Designing a minibinder for a Methylosinus NlpC/P60 domain-containing protein

Target sequence: MTHWSTDYIGLPWRAGGRTRDGVDCYGLARLVYAERLGIDLPGYDESYATAEEWVELAALIDGGLAAGPWREIALDEAREYDGLLFRRGGLATHIGLFVAPGLVLHASAGRASAIQRLERVPLALAKILRHSSRP

Starting binder: MKYLLLLEDKENGIINVLAIPDSKSEALDELKEYIKKYNYEIKESDESSNKIIYKVFKDGKVYEFEIQKI

Modelled complex:
């Protein structure tokens, strides 16, 4: 009946959050991966809510591409649960999850989590990421 | 072969993915069942394109159901 992503719409925003009581952009991905895939994504201290936190998020993703567990996926090969990494200029500022072609599940500061059309996200899509445990 | 069935709240652009069935006919059946179950009022429909769209109303709000091949 309902697609899995429906369970993750409307979650409140919380900087550093990764539970149904509150999520930030990466925290939403951590929650979904834990509940749906049984994958425990690495986290930052929940006190990270600064520019330093997103610099460390970018470094974590870049390190994960270099040494695992992330691999980069071409746009036409993206599928459910793949990470969508967004940048403003050269700075990685946001991450969401692929739901279907053209659709992203994400949480933005001050807004509940939602599925939106990818073209309505006001950030450039930089990379698509698949966890190495997934084929 | 997959078809995306979604419902968009036209006021805020928020989307619910309802199903991703294997055929257009399954997607359309699910769309019609959803409309009936939740009492949406159909105002317009277009089934002749690569995309099927039902513009609907419920409780004074405008929504669109959409089916497209993916």
């Amino acid at each position: 009946m309902t697609h899995w992503s429906t369970d993750y719409i409307g979650l409140p925003w919380r900087a550093g959050g990764r539970t149904r009581d509150g999520v930030d952009c990466y925290g939403l991905a951590r929650l979904v991966y834990a509940e749906r895939l049984g994958i425990d994504l690495p986290g930052y201290d929940e006190s990270y809510a600064t520019a330093e936190e997103w610099v460390e998020l970018a470094a974590l993703i870049d390190g994960g591409l270099a040494a695992g567990p992330w691999r980069e996926i071409a746009l036409d090969e993206a599928r459910e649960y793949d990470g969508l990494l967004f940048r403003r200029g050269g700075l990685a500022t946001h991450i969401g999850l692929f739901v279907a072609p053209g659709l992203v599940l994400h949480a933005s500061a001050g807004r509940a989590s939602a599925i939106q059309r990818l073209e309505r996200v006001p950030l450039a899509l930089a990379k698509i990421l698949r966890h190495s445990s997934r084929p | 072969m997959k078809y995306l069935l979604l419902l968009e709240d036209k006021e805020n652009g928020i989307i619910n993915v309802l199903a991703i069935p294997d055929s257009k006919s399954e997607a359309l059946d699910e769309l019609k069942e959803y409309i009936k179950k939740y009492n949406y009022e159909i105002k317009e429909s277009d089934e002749s394109s690569n995309k099927i769209i039902y513009k609907v109303f419920k409780d004074g709000k405008v929504y669109e159901f959409e089916i497209q091949k993916i």

Every structure and binding outcome here is a computed prediction, with no measurement behind it.

1. Q: Does the binder hold the target more tightly with the swaps p.Asn12Glu, p.Ile15Thr, p.Lys37Gln and p.Glu66Asp? A: Seemingly not; its predicted grip loosens greatly, and no reliable pose emerges. The starting design remains the baseline. There, binder Ile15 rests against target Leu103, Ile115 and Arg117, and binder Glu66 forms a salt bridge with that arginine. Polar threonine or shorter aspartate could weaken these contacts.

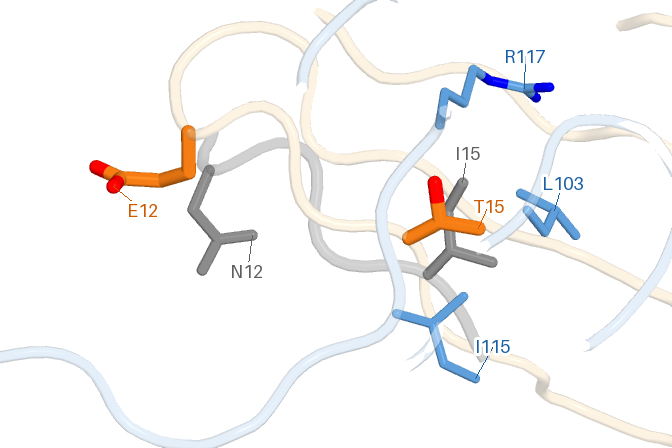
Swaps p.Ile15Thr and p.Asn12Glu, with old side chains in gray, new ones in orange, and target Leu103, Ile115 and Arg117 in blue. Each close-up shows one of several predicted models, with close polar atoms joined by dashes; some don't hold up in repeat predictions, and the text doesn't count them.

2. Q: Briefly, what is the expected effect of p.Leu6Ile, p.Glu8Thr, p.Ile20Lys and p.Glu66Lys? A: They are expected to diminish binding sharply. No dependable complex is found, but binder Glu8 and Glu66 both paired with target Arg117, so removing one charge and reversing the other is a plausible cause.

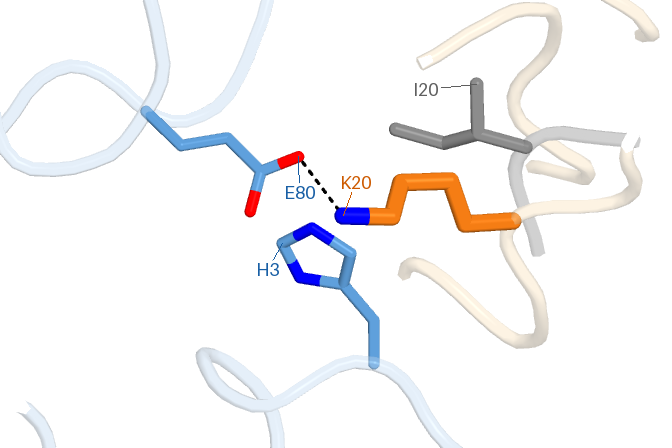
Swap p.Ile20Lys with target His3 and Glu80.

3. Q: Are p.Asn39Gly, p.Lys55Arg, p.Glu66Ile and p.Ile70Val an upgrade or a downgrade for binding? A: A large predicted downgrade, with the pose uncertain. Isoleucine cannot replace binder Glu66's salt bridge to target Arg117, and valine shortens the side chain that met target Pro101. Binder positions 39 and 55 had no lasting contact to lose.

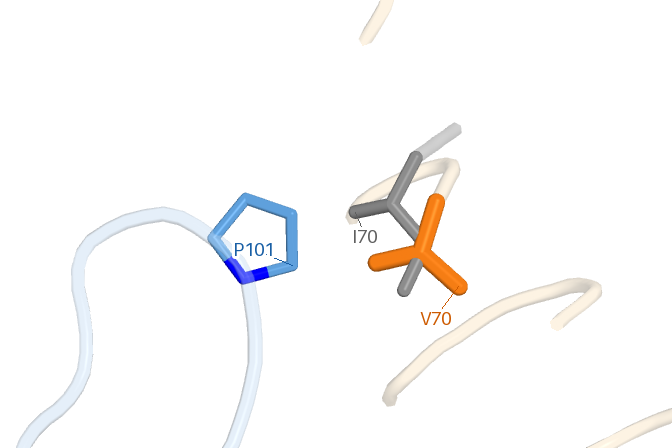
Swap p.Ile70Val with target Pro101.

4. Q: Does p.Gln68Leu alone tighten the hold? A: Seemingly not; the modelled grip loosens. Binder Gln68 had no stable contact, and leucine only grazes target Ala100, Pro101 and Leu103. Binder Leu6 takes over from Leu4 and Ile15 against target Leu103, and Leu4 also leaves target Ala100. These losses may outweigh new contacts with target Gln116 and Arg120.

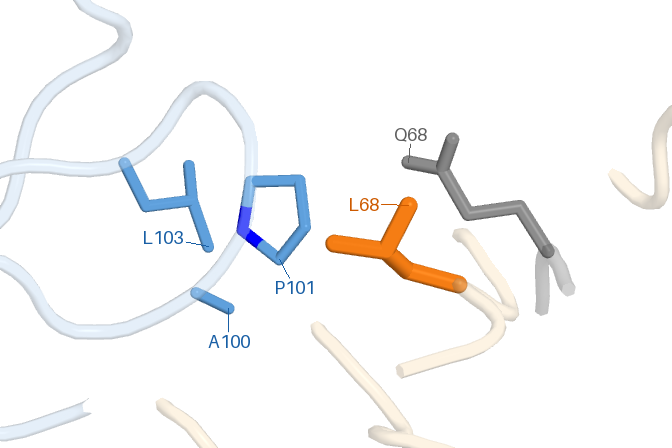
Swap p.Gln68Leu with target Ala100, Pro101 and Leu103.

5. Q: What effect on binding is expected from p.Asn12Thr? A: Essentially none is expected, and the baseline stays. Neither asparagine nor threonine at this binder loop position engages the target consistently, which probably explains the indifference.

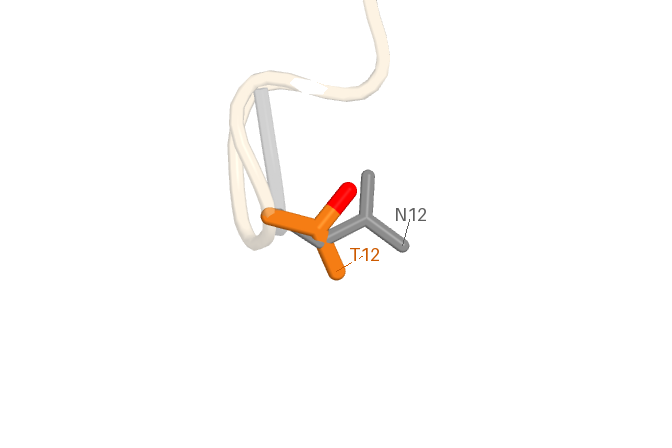
Swap p.Asn12Thr, with no target residue near enough to draw.

6. Q: Is the variant with p.Ile14Asp, p.Ile20Val, p.Glu33Ser and p.Gln68Leu an upgrade or a downgrade? A: A predicted upgrade, and all four swaps enter the baseline. On the binder's second strand, Ile14 simply lay against target Ala114. Asp14 keeps that contact while adding a salt bridge to target Arg111 and a hydrogen bond to target Gln116, which also gains a backbone hydrogen bond with binder Asn12. Binder Val20 still meets target His3, Ser33 makes no lasting contact, and Leu68 was unfavorable alone. Better polar pairing around Asp14 is the likeliest explanation, though this round does not isolate it.

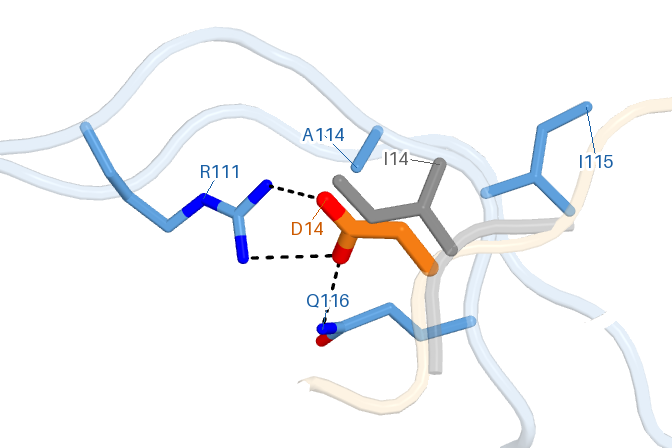
Swap p.Ile14Asp with target Arg111, Ala114, Ile115 and Gln116.

7. Q: Do p.Leu6Trp, p.Ile15Phe, p.Glu66Thr and p.Leu68Ile give the new baseline a tighter hold? A: Seemingly not; the predicted grip is far looser, with no trustworthy pose. Aromatic rings may crowd the places where binder Leu6 met target Leu103 and binder Ile15 lay along target residues 115 to 117. Threonine also removes a charge facing target Arg117.

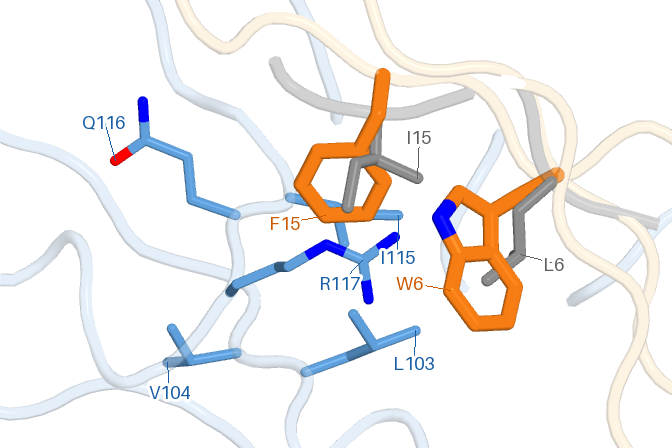
Swaps p.Ile15Phe and p.Leu6Trp laid onto the baseline pose, with target Leu103, Ile115, Gln116 and Arg117.

8. Q: How should p.Gly13His, p.Asp14Trp, p.Ile15Leu and p.Glu64Asp affect binding? A: They are expected to diminish it greatly. Binder His13 gains a hydrogen bond to target Arg120, but Trp14 loses the aspartate's contacts, Leu15 loses the backbone hydrogen bond to target Ile115, and Asp64 loses the glutamate's salt bridge to target Arg117. The pairing between binder and target strands appears disturbed.

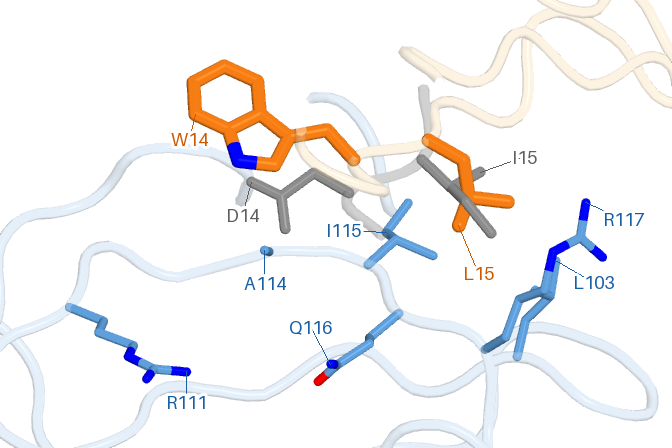
Swaps p.Ile15Leu and p.Asp14Trp with target Leu103, Arg111 and Ala114 through Arg117.

9. Q: Are p.Leu4Tyr, p.Glu11Lys, p.Asn12Phe and p.Val17Tyr an upgrade or a downgrade? A: A computed downgrade. Binder Tyr17 trades valine's packing against target His3 for a hydrogen bond to target Thr2, while binder Tyr4 settles on target Ala100 and binder Leu18 bonds to target His3 and Thr6. However, binder Phe12 lacks the backbone hydrogen bonds to target Gln116 and Arg120, and binder Ile15 and Glu64 release target Arg117. Gains near the target's N-terminus seem to come at the expense of its strand.

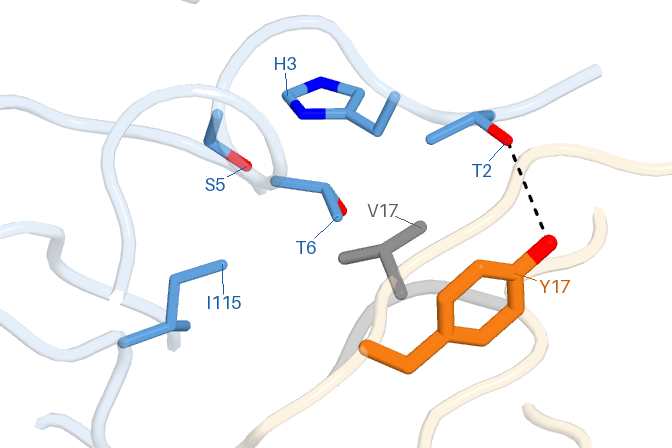
Swap p.Val17Tyr with target Thr2, His3, Ser5, Thr6 and Ile115.

10. Q: Does the binder hold on more tightly with p.Glu11Asp, p.Asp14Asn, p.Ile15Tyr and p.Val20Asn? A: Seemingly not; its modelled grip loosens. Binder Tyr15 preserves the backbone pairing and hydrogen-bonds to target Arg117, but that arginine loses its salt bridges to binder Glu8 and Glu64, perhaps displaced by the ring. Binder Asn14 also gives up target Arg111, and binder Asn20 only brushes target Met1 and His3.

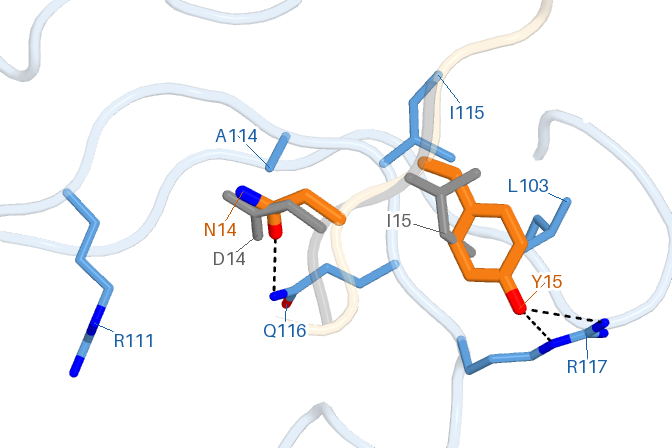
Swaps p.Ile15Tyr and p.Asp14Asn with target Leu103, Arg111 and Ala114 through Arg117.

11. Q: In short, what is expected of p.Glu8Arg, p.Gly13Asp, p.Val17Phe and p.Glu66Tyr? A: Much weaker binding is expected, and no pose is convincing. Binder Glu8 and Glu66 both paired with target Arg117. Removing these acids and placing another arginine nearby probably turns attraction into repulsion, although the other swaps may contribute.

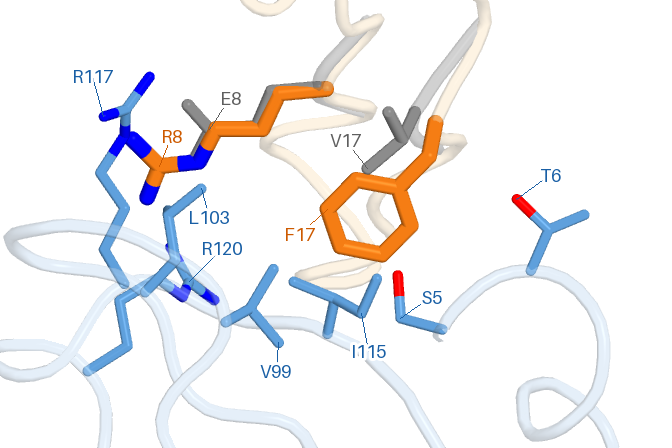
Swaps p.Val17Phe and p.Glu8Arg laid onto the baseline pose, with target residues including Thr6, Val99, Ile115 and Arg117.

12. Q: Do p.Gly13Asp, p.Asp14Asn, p.Ile15Leu and p.Asn39Asp make an upgrade or a downgrade? A: A steep predicted downgrade. Binder Asp13 bonds to target Gln116 and Arg120, which glycine hardly touched. Yet binder Asn12 and Asn14 lack the baseline's hydrogen bonds to that glutamine, and Leu15 again misses the backbone bond to target Ile115. New side-chain contacts apparently cannot compensate for a poorly seated strand.

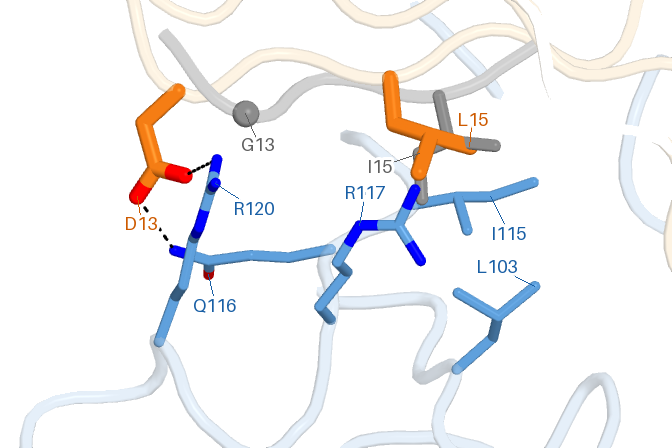
Swaps p.Ile15Leu and p.Gly13Asp with target Leu103, Ile115, Gln116, Arg117 and Arg120.

13. Q: Is the hold tighter with p.Asn12Thr, p.Asp14Asn, p.Glu44Ser and p.Lys55Arg? A: Seemingly not; the predicted grip stays similar, and the baseline stands. Binder Thr12 and Asn14 retain hydrogen bonds to target Gln116, while binder positions 44 and 55 remain unengaged. The salt bridge to target Arg111 disappears at little apparent cost, suggesting that hydrogen bonding matters more than charge at binder position 14.

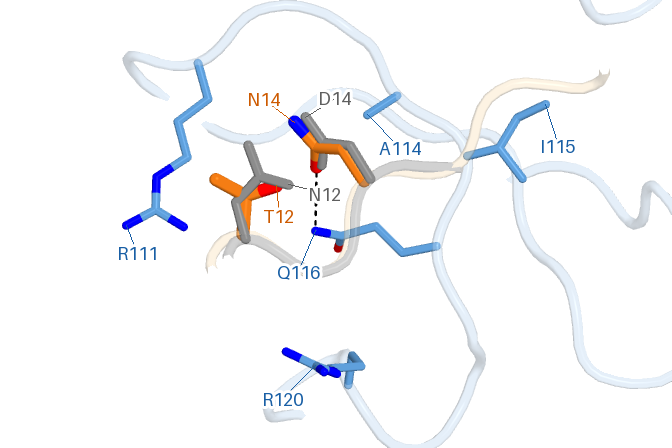
Swaps p.Asp14Asn and p.Asn12Thr with target Arg111, Ala114, Ile115, Gln116 and Arg120.

14. Q: What is the expected effect of p.Glu8Asp, p.Gly13Asp, p.Val17Thr and p.Glu66Asp? A: Binding is expected to fall sharply. Binder Asp8 and Asp66 still pair with target Arg117, binder Asp13 engages target Arg111, Gln116 and Arg120, and binder Thr17 adds contacts to target Ser5, Thr6 and Ile115. Binder Asn12 and Asp14 lose their bonds to target Gln116, and binder Lys10 approaches the like-charged target Arg117. The contacts alone do not explain so large a drop.

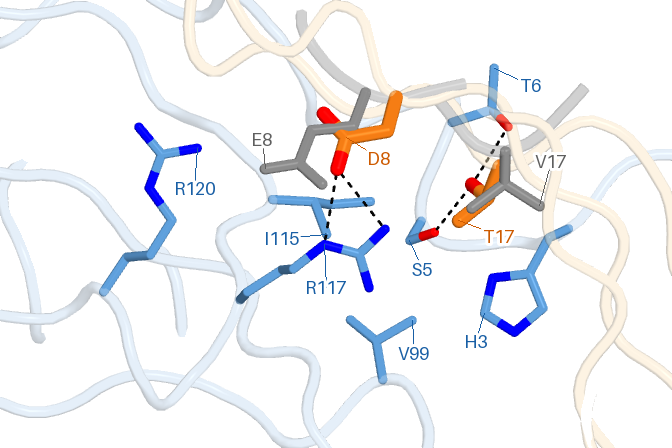
Swaps p.Val17Thr and p.Glu8Asp with target residues including His3, Ser5, Thr6, Ile115 and Arg117.

15. Q: Upgrade or downgrade: p.Leu6Trp, p.Lys10Gln, p.Asn12Tyr and p.Glu64Asp? A: A large modelled downgrade. Binder Trp6 still meets target Leu103, but binder Tyr12 forfeits the backbone hydrogen bonds to target Gln116 and Arg120. The shorter binder Asp64 no longer reaches target Arg117, which also slips off binder Ile15. These losses probably add up.

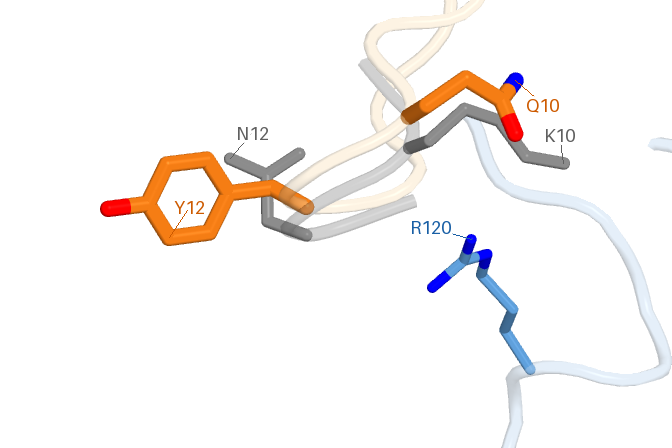
Swaps p.Asn12Tyr and p.Lys10Gln with target Arg120.

16. Q: Do p.Gly13Asp, p.Asp14Glu, p.Glu64Asp and p.Glu66Leu strengthen the hold? A: Seemingly not; the computed grip loosens drastically. Binder Asp13 and Glu14 form salt bridges with target Arg120 and Arg111, respectively. Target Arg117, however, loses its bridges to binder positions 64 and 66 and its packing with binder Ile15. Pairing with other arginines seems a poor substitute.

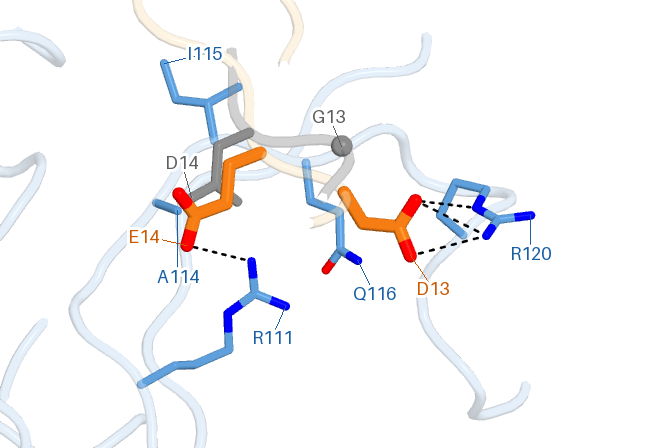
Swaps p.Asp14Glu and p.Gly13Asp with target Arg111, Ala114, Ile115, Gln116 and Arg120.

17. Q: What should p.Leu4Met, p.Glu8Asp, p.Glu11Thr and p.Val20Met do to binding? A: They are expected to leave it about the same, and none is kept. Binder Met4 lies more fully against target His3 and Ala100, binder Met20 keeps the contact with that histidine, and binder Asp8 still pairs with target Arg117. Binder Glu64 loses its salt bridge, so that loss is apparently tolerable or offset here.

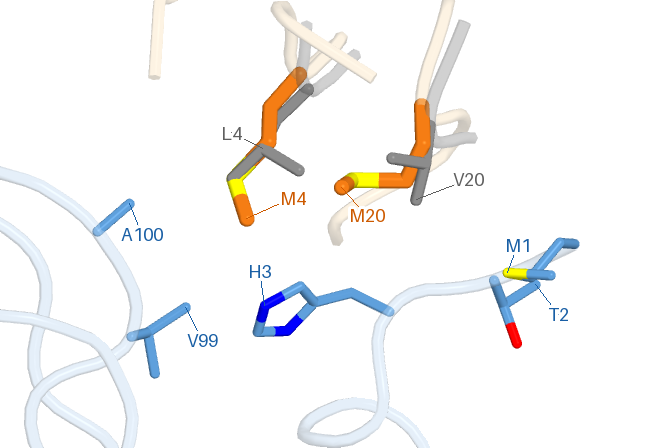
Swaps p.Leu4Met and p.Val20Met with target Met1, Thr2, His3, Val99 and Ala100.

18. Q: Are p.Gly13Tyr, p.Asp14His, p.Ile15Tyr and p.Glu64Gln an upgrade or a downgrade? A: A severe predicted downgrade, without a reliable pose to inspect. Three consecutive rings may be too bulky where the binder's strand ran along target Ala114 through Arg117, and glutamine removes a charge beside that arginine.

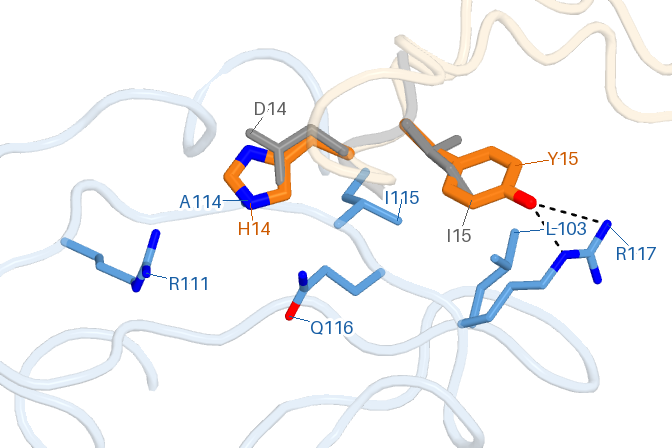
Swaps p.Ile15Tyr and p.Asp14His with target Leu103, Arg111 and Ala114 through Arg117.

19. Q: Does the p.Val17Ile variant hold on more tightly? A: Seemingly yes; its predicted grip tightens, and it becomes the baseline. Binder Ile17 keeps valine's contact with target His3 and also reaches target Ile115. The extra carbon probably fills a small hydrophobic gap while preserving the beta-branched shape that suits a strand.

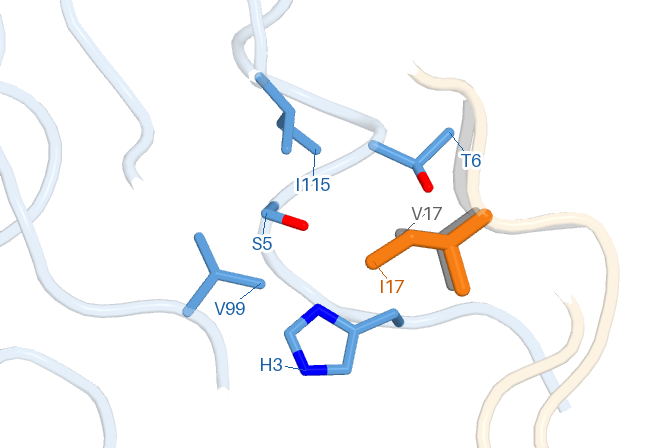
Swap p.Val17Ile with target His3, Ser5, Thr6, Val99 and Ile115.

The best design overall carries p.Ile14Asp, p.Val17Ile, p.Ile20Val, p.Glu33Ser and p.Gln68Leu. It is predicted to bind far better than the start, and its interface is modelled with confidence.

Final binder: MKYLLLLEDKENGDINILAVPDSKSEALDELKSYIKKYNYEIKESDESSNKIIYKVFKDGKVYEFEILKI

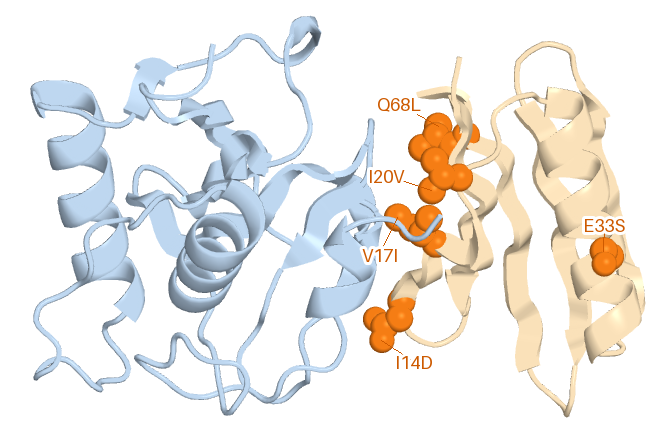
The final complex, with the target in pale blue, the binder in pale orange and side chains changed from the start as orange spheres.

The predictions favor a binder strand paired with the target's strand around Ile115. Binder Ile15 supplies the backbone bond and close packing. At binder position 14, they favor a short polar side chain that hydrogen-bonds to target Gln116, supported by the backbone bond from binder position 12. Isoleucine at binder position 17, touching target His3 and Ile115, is the only gain traced to a single swap. Nonpolar side chains at binder positions 6 and 20 cover target Leu103 and His3, respectively.

They also favor acids at binder positions 8, 64 and 66 around target Arg117. Aspartate appears acceptable at 8, while glutamate is the safer choice at 64 and 66. Every variant replacing binder Gly13, Ile15, Glu64 or Glu66 fares worse, though always alongside other swaps. On that evidence, the predictions argue against bulky rings along the pairing strand, positive charges in place of the acids, and new side-chain contacts bought at the cost of the strand's existing hydrogen bonds.